# Side-chain substitutions in a minibinder against a YceI family protein

The target was a YceI family protein from a Rhodocyclaceae bacterium.

Target sequence: MTRSLIGCLLGLTLVVPAMANEYSGFRPGESRVSFVSTQMNVPVEGRFKRFDGSIHFDPDAPAGGSAHLEVELASIDTGLEEADEEVASAEWFDIAQHPKAIFASSSVEPLGNQLFRIHGQLTIKGKTREIVTDARFEPGAVGAFSGSFKLLRSDYAIGEGMWSDTSVVADEVEIRFRIAAPAQ

The binder was a 65-residue miniprotein with this starting sequence: MKRRVSYEEAARLLLEAKADGEKSVVFLLRDENGTTVVEYRFDDDGNLYVEEYDDNYEDYEFERV

In silico complex, binder last:
């Protein structure tokens, strides 16, 4: 009685799971873009409800990664209707002329432990500035980059006229993000 | 006479007061726990500071939205 050990090889159905190491696309429903502004010494959190983007990222070759994100500034929600209306004005975002904030990455550097340093250009109100942010990557069927960085609203001419005095509405704004893309 | 102001209106009032050379503005913060007197002051360098205490100031009412 020779039991065929070849049956163990035939027991492998050869259903090879798709080895999706790359991430491409964008999942707005699983993403979040928020900010913290300090007003009258009180931190106020707001978010943007509508944004779109395209992401390409391979954790095994992260230097080739890229991201492009567009945030609809009219989708701002601070929970304060008068504040949301004010920031649409010419002194602030000037949404009539500049409806979107745009981020375009220029490099992705691995730092180890699922941490990556991302360089890119952020354009708000027609002003473009380089930003650097560290982001932690969380793998899965939907992968996500999460992190935060700080900017100065004055670098983008956000809050002109009396608001250029930063003693009441602070110059520093913290940007918080979770940017999600499906595995391929 | 009390006048209710939004957070954005209070911020504007502070900057207007600073531009007029005033050193402080007082608000009454009312919530479910009572009333707090909140004084916002500008130091000699123009930095904003806040102090809370009991006082009989009634210039403005700060509303939480």
């Amino acid at each position: 009685m020779t039991r065929s050990l070849i049956g163990c090889l035939l027991g492998l159905t050869l259903v090879v799971p798709a080895m999706a190491n790359e991430y491409s696309g964008f999942r707005p429903g699983e993403s979040r873009v928020s900010f913290v502004s300090t007003q009258m010494n009180v931190p106020v959190e707001g978010r943007f409800k509508r944004f779109d983007g395209s992401i390409h990222f391979d954790p095994d070759a992260p230097a080739g990664g890229s991201a492009h994100l567009e945030v609809e500034l009219a989708s701002i929600d601070t929970g304060l209707e008068e504040a949301d209306e004010e920031v649409a004005s010419a002194e602030w975002f000037d949404i009539a002329q500049h409806p979107k904030a745009i981020f375009a990455s220029s490099s992705v550097e691995p730092l180890g432990n699922q941490l990556f340093r991302i360089h890119g250009q952020l354009t708000i109100k027609g002003k473009t500035r380089e930003i650097v942010t560290d982001a932690r990557f969380e793998p899965g069927a939907v992968g996500a980059f999460s992190g935060s960085f700080k900017l100065l609203r004055s670098d983008y001419a956000i809050g002109e006229g009396m608001w250029s005095d930063t003693s009441v509405v602070a110059d520093e704004v913290e940007i918080r993000f979770r940017i999600a893309a499906p595995a391929q | 006479m009390k006048r209710r102001v939004s957070y954005e209106e209070a911020a504007r009032l502070l900057l207007e007061a600073k531009a007029d050379g005033e050193k402080s503005v007082v608000f009454l913060l009312r919530d479910e726990n009572g009333t707090t007197v909140v004084e916002y002051r500008f130091d000699d360098d123009g930095n904003l500071y806040v102090e809370e205490y009991d006082d009989n100031y009634e210039d403005y009412e700060f509303e939480r939205v």

The site on the target included a loop bearing Met40 and Asn41, helical residues Glu86, Met162 and Trp163, and a loop bearing Asp165, Ser167 and Val168. All structures, and every gain or loss described here, were computed rather than measured.

In the starting design, the first baseline, binder residues Ala10, Ala11 and Leu14 of the helix and Phe27, Tyr40, Leu48 and Phe62 of the strands surrounded target Met40. The binder's Arg12, Leu15, Lys18 and Phe42 met the target's stretch from Met162 to Val168.

## A11V and L48I

Set against the baseline, the A11V and L48I variant had far inferior predicted binding. Binder Ala11 had rested against target Met40 and Trp163, while Leu48 touched Met40 and Val168 and made a backbone hydrogen bond to Asn41. Both replacements branch close to the backbone and may have fitted poorly, but the variant could not be placed reliably on the target.

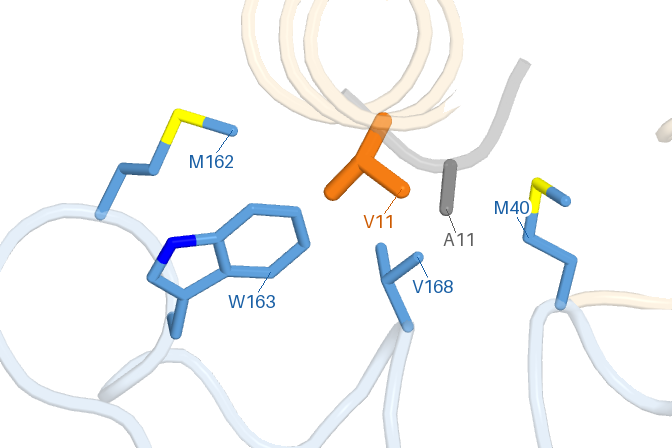
A11V is shown beside target Met40, Met162, Trp163 and Val168, with the old side chain gray, the new one orange and target residues blue. The close-ups each come from a single predicted structure, whose polar contacts are dashed; the description keeps to bonds found in a majority of the models.

## Y7Q and L15R

Once Y7Q and L15R were in the sequence, predicted affinity was far lower. Binder Tyr7 had only grazed target Met40, but Leu15 had nestled among Met162, Trp163, Asp165 and Val168. No dependable binding geometry emerged, possibly because arginine brought a charge into this largely nonpolar patch.

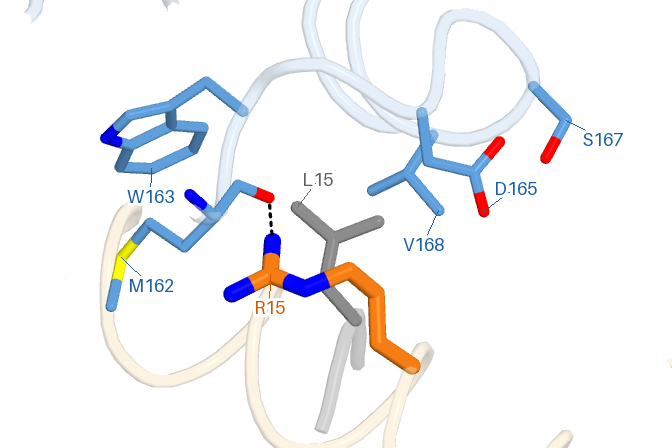
L15R is shown with target Met162, Trp163, Asp165 and Val168.

## S6E and F42L

The binder was modified through S6E and F42L, and its computed affinity fell. Its loop residue Ser6 had brushed target Glu82, and Phe42, on the second strand, had covered Val168. Repulsion between glutamates or poorer coverage by leucine could have been responsible, although the modelled complex was too uncertain to tell.

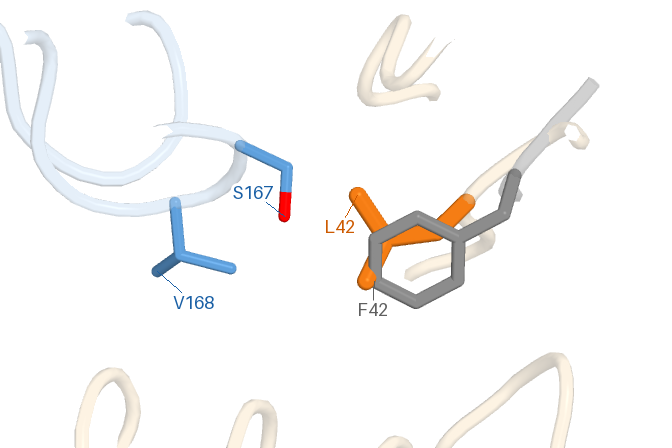
F42L is shown with target Ser167 and Val168.

## F42N and G46S

Compared with the baseline, the F42N and G46S variant was predicted to bind far more weakly. Polar asparagine replaced the ring against target Val168, and serine added a side chain where binder Gly46 had skimmed Ser167. The binder's placement became unreliable. This second loss involving Phe42 suggested that the ring mattered, though it was never changed alone.

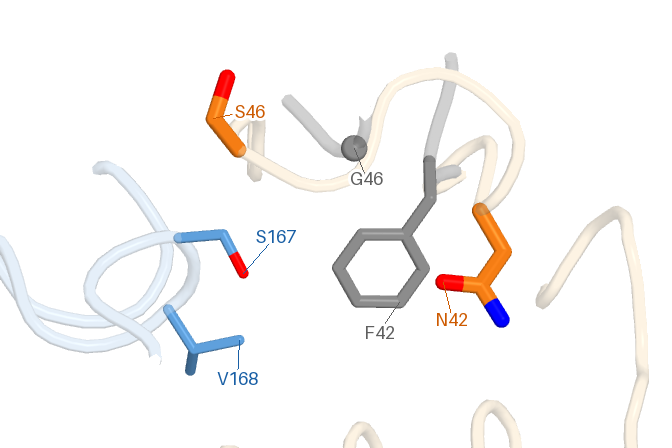
F42N and G46S are overlaid on the earlier design's pose, near target Ser167 and Val168.

## L14Y and F27H

With L14Y and F27H in place, expected affinity was much lower. Binder Leu14 and Phe27 had both contacted target Met40, and Leu14 also reached Val168. A bulkier tyrosine and a more polar histidine may have spoiled the greasy pocket around the methionine, but no trustworthy complex was obtained.

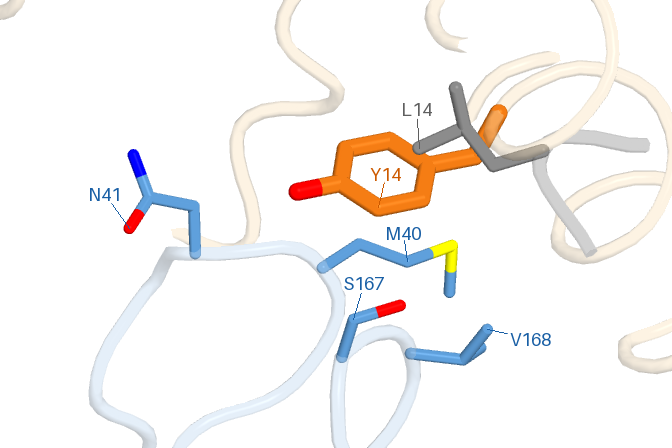
L14Y is shown with target Met40, Asn41, Ser167 and Val168.

## A11L and L14F

When A11L and L14F were introduced, predicted affinity fell steeply. Binder Ala11 and Leu14 had together faced target Met40, Trp163 and Val168, whereas the variant had no well-defined position. Both substitutions added bulk while remaining hydrophobic, so crowding was a plausible cause. The starting design remained the baseline.

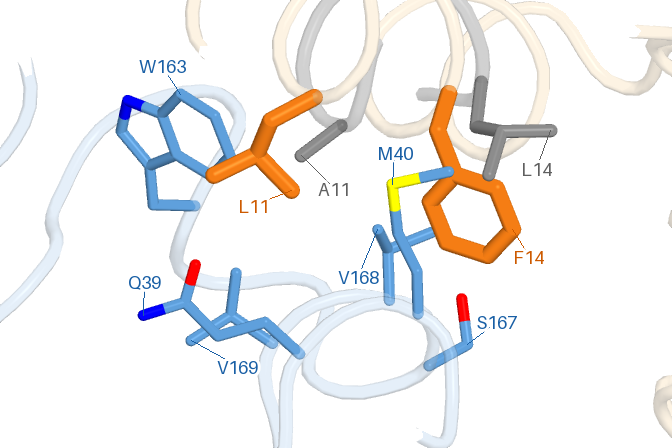
A11L and L14F are overlaid on the earlier design's pose, near target Met40, Trp163 and Val168.

## Y7F and A19R

Set against the baseline, the Y7F and A19R variant had superior predicted binding. Where binder Tyr7 had scarcely reached target Met40, Phe7 lay against Gln39, Met40 and Val42 and formed a backbone hydrogen bond to Gln39. Binder Ala11 also gained contact with Gln39. Further along the helix, Arg19 lightly touched target Met162, whereas Ala19 had lacked a steady partner. Losing the hydroxyl may have let the ring settle closer, but neither substitution was tested alone. Both were carried forward.

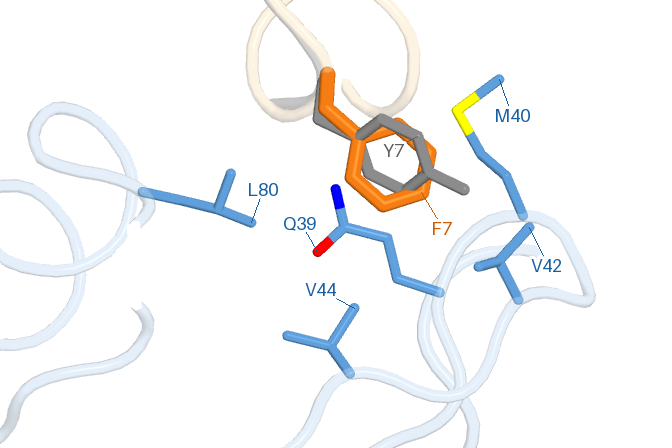
Y7F is shown with target Gln39, Met40, Val42, Val44 and Leu80.

## F27W and Y40V

Once F27W and Y40V were present, modelled affinity was far lower. Binder Phe27 and Tyr40 had both lined the pocket for target Met40, with Tyr40 also hydrogen bonding to its backbone. Valine's side chain cannot make that bond, and tryptophan may have overfilled the pocket. The variant's own contacts could not be established.

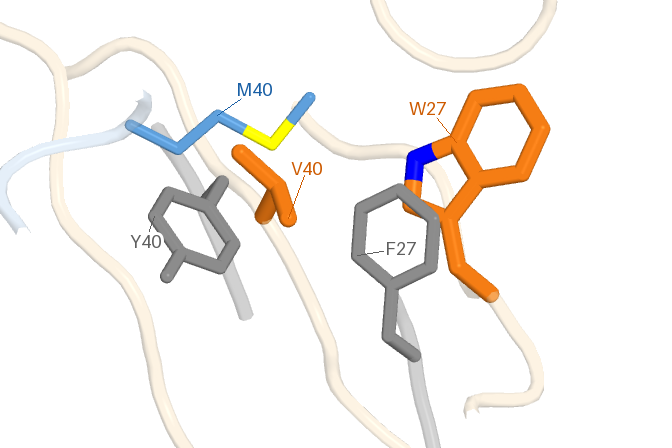
F27W and Y40V are shown with target Met40.

## Y53V and E58P

The binder was altered through Y53V and E58P, and its predicted affinity rose. Neither loop position touched the target steadily, before or after, so direct contacts did not explain the gain. On the binder's fourth strand, however, Phe62 regained contact with target Met40 and Arg64 reached Val42. Proline restricts backbone motion, and the altered loop may have helped position that strand. Both substitutions joined the baseline.

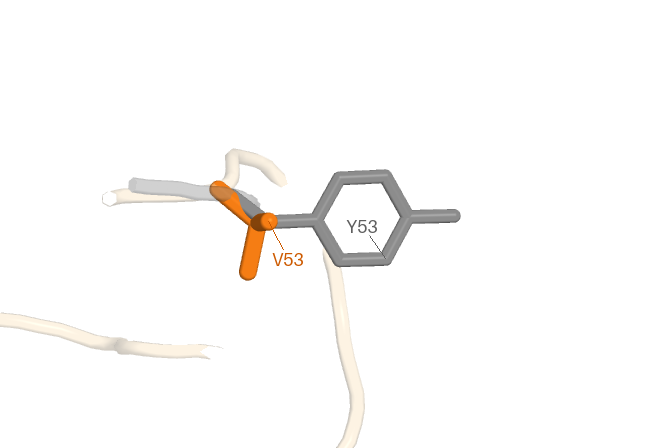
Y53V is shown with no target residue near enough to be drawn.

## A10Y and L15I

Compared with the new baseline, the A10Y and L15I variant had inferior computed binding. Binder Tyr10 kept alanine's contact with target Met40. Ile15 retained Met162 and Val168 but lost Trp163 and Asp165, suggesting that leucine's shape suited this patch better. Binder Phe7 shifted from target Val42 toward Leu80, Glu82 and Ala83, while binder Ser6 lost a hydrogen bond to Glu82 and Glu8 left Ala83.

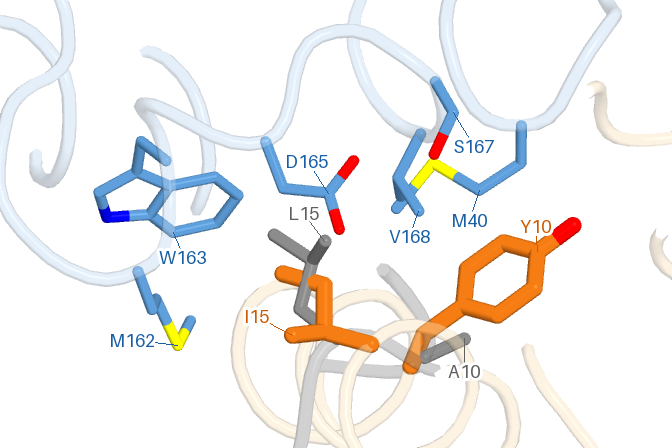
A10Y and L15I are shown with target Met40, Met162, Trp163, Asp165 and Val168.

## E8L and R41E

With E8L and R41E in the sequence, predicted affinity was lower. Binder Glu8 had touched target Ala83, whereas Leu8 lay against Glu86, Trp92 and Trp163. Binder position 41 had no steady contact in either form. Although binder Phe7 gained target Val44, Ser6 lost its hydrogen bond to Glu82, Arg12 left Met162 and Phe62 left Met40. These losses may have outweighed the new hydrophobic packing.

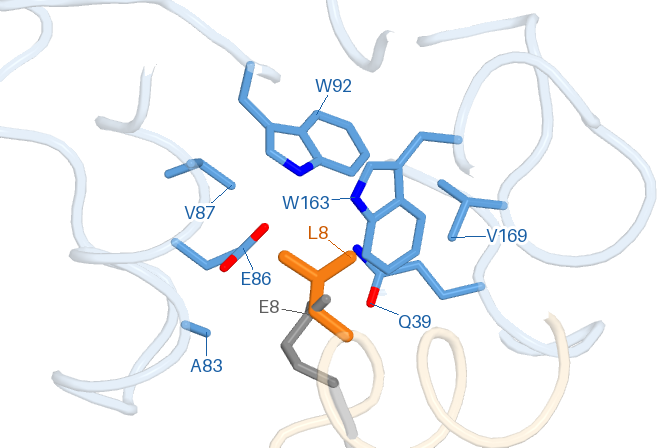
E8L is shown with target Ala83, Glu86, Trp92 and Trp163.

## F7N and R12Y

When the helix was modified through F7N and R12Y, predicted affinity rose. Binder Asn7 only skimmed target Met40 and Leu80, giving up phenylalanine's packing. Tyr12 lost arginine's salt bridge to target Glu86 but stayed against Met162 and Trp163, which are chemically good partners for an aromatic ring. Binder Arg19 now rested on Met162 as Glu16 left it, and Leu48 added packing against target Asn41. A better fit around Met162 may have repaid the losses, but the gain belonged to the pair, and both entered the baseline.

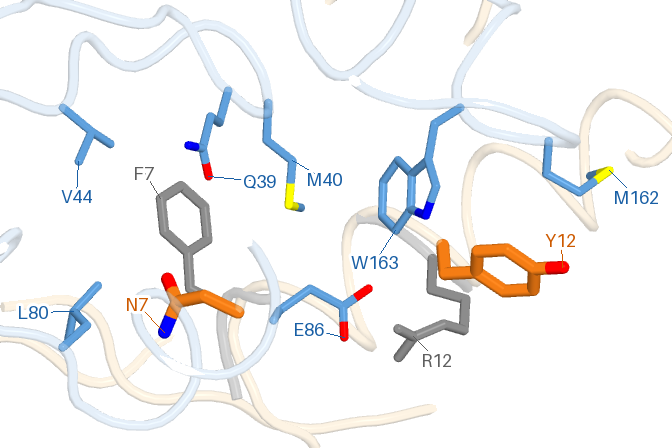
F7N and R12Y are shown with target Met40, Leu80, Glu86, Met162 and Trp163.

## A11H and F42H

Set against this baseline, the A11H and F42H variant had far inferior modelled binding. Binder His11 kept target Met40 and Trp163 and added Val168 and Val169, while His42 exchanged packing on Val168 for a hydrogen bond to Ser167. Binder Lys18 lost its own bond to Ser167, and Glu8 left target Ala83 for Trp163, lying close to the like-charged Glu86. Burying polar rings and disturbing their neighbors probably cost more than the added contacts supplied.

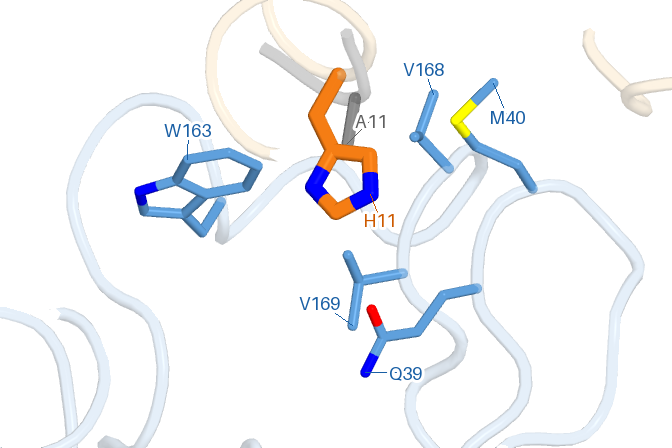
A11H is shown with target Met40, Trp163, Val168 and Val169.

## K18L and R64M

Once K18L and R64M were introduced, expected affinity was far lower. Binder Lys18 had formed a salt bridge with target Asp165 and a hydrogen bond with Ser167, and Arg64 had leaned on Val42. Leucine can replace neither polar interaction, which may explain why no reliable complex was found, though R64M could also have contributed.

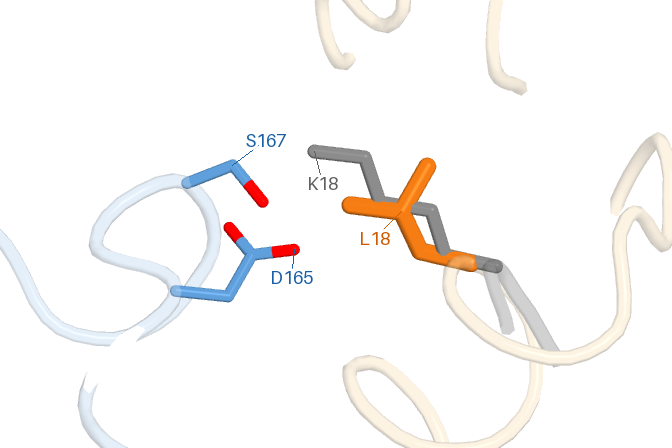
K18L is overlaid on the earlier design's pose, near target Asp165 and Ser167.

## L15R and R19V

The binder was changed through L15R and R19V, and its predicted affinity dropped sharply. Its Leu15 had sat among target Met162, Trp163, Asp165 and Val168, with Arg19 alongside on Met162. As in the earlier variant containing L15R, the binding geometry became uncertain, consistent with a penalty for burying charge there. Neither substitution was kept.

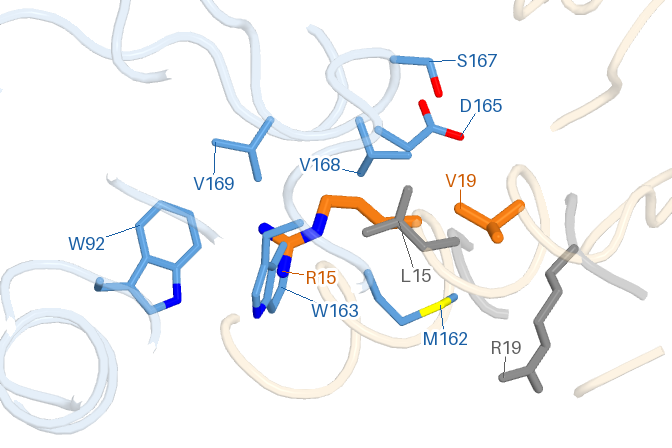
L15R and R19V are overlaid on the earlier design's pose, near target Met162, Trp163, Asp165 and Val168.

## The final design and the target's preferences

The best design carried Y7N, R12Y, A19R, Y53V and E58P relative to the start. Its predicted binding was far better, and its interface was modelled with confidence.

Final sequence: MKRRVSNEEAAYLLLEAKRDGEKSVVFLLRDENGTTVVEYRFDDDGNLYVEEVDDNYPDYEFERV

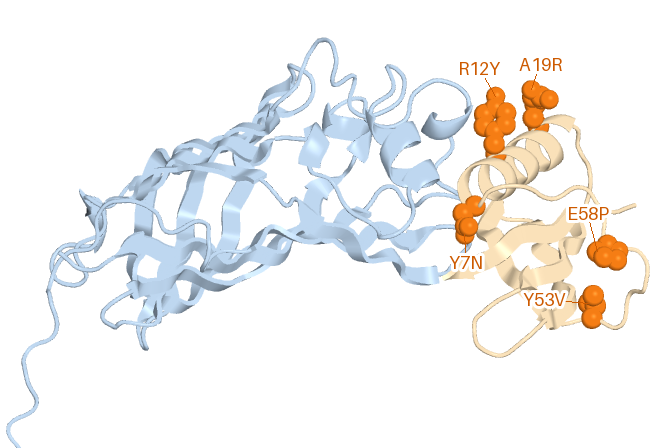
The final complex is shown with the target pale blue, the binder pale orange and side chains that differ from the start as orange spheres.

The predictions favored a binder that enclosed target Met40 with small residues at positions 10 and 11, leucines at 14 and 48, and aromatic rings at 27, 40 and 62, with Tyr40 supplying a hydrogen bond. Across target Met162, Trp163 and Val168, they favored the binder's hydrophobic Leu15 and Phe42, flanked by Tyr12 and Arg19, with the positive Lys18 meeting target Asp165 and Ser167.

Because substitutions came in pairs, these individual preferences remained inferences. Predicted gains came from changes at the rim of the interface and in a binder loop outside it. The predictions argued against added bulk at binder positions 11 and 14, charge at 15, smaller or polar residues at 42, and loss of the polar contacts made by Lys18 and Tyr40.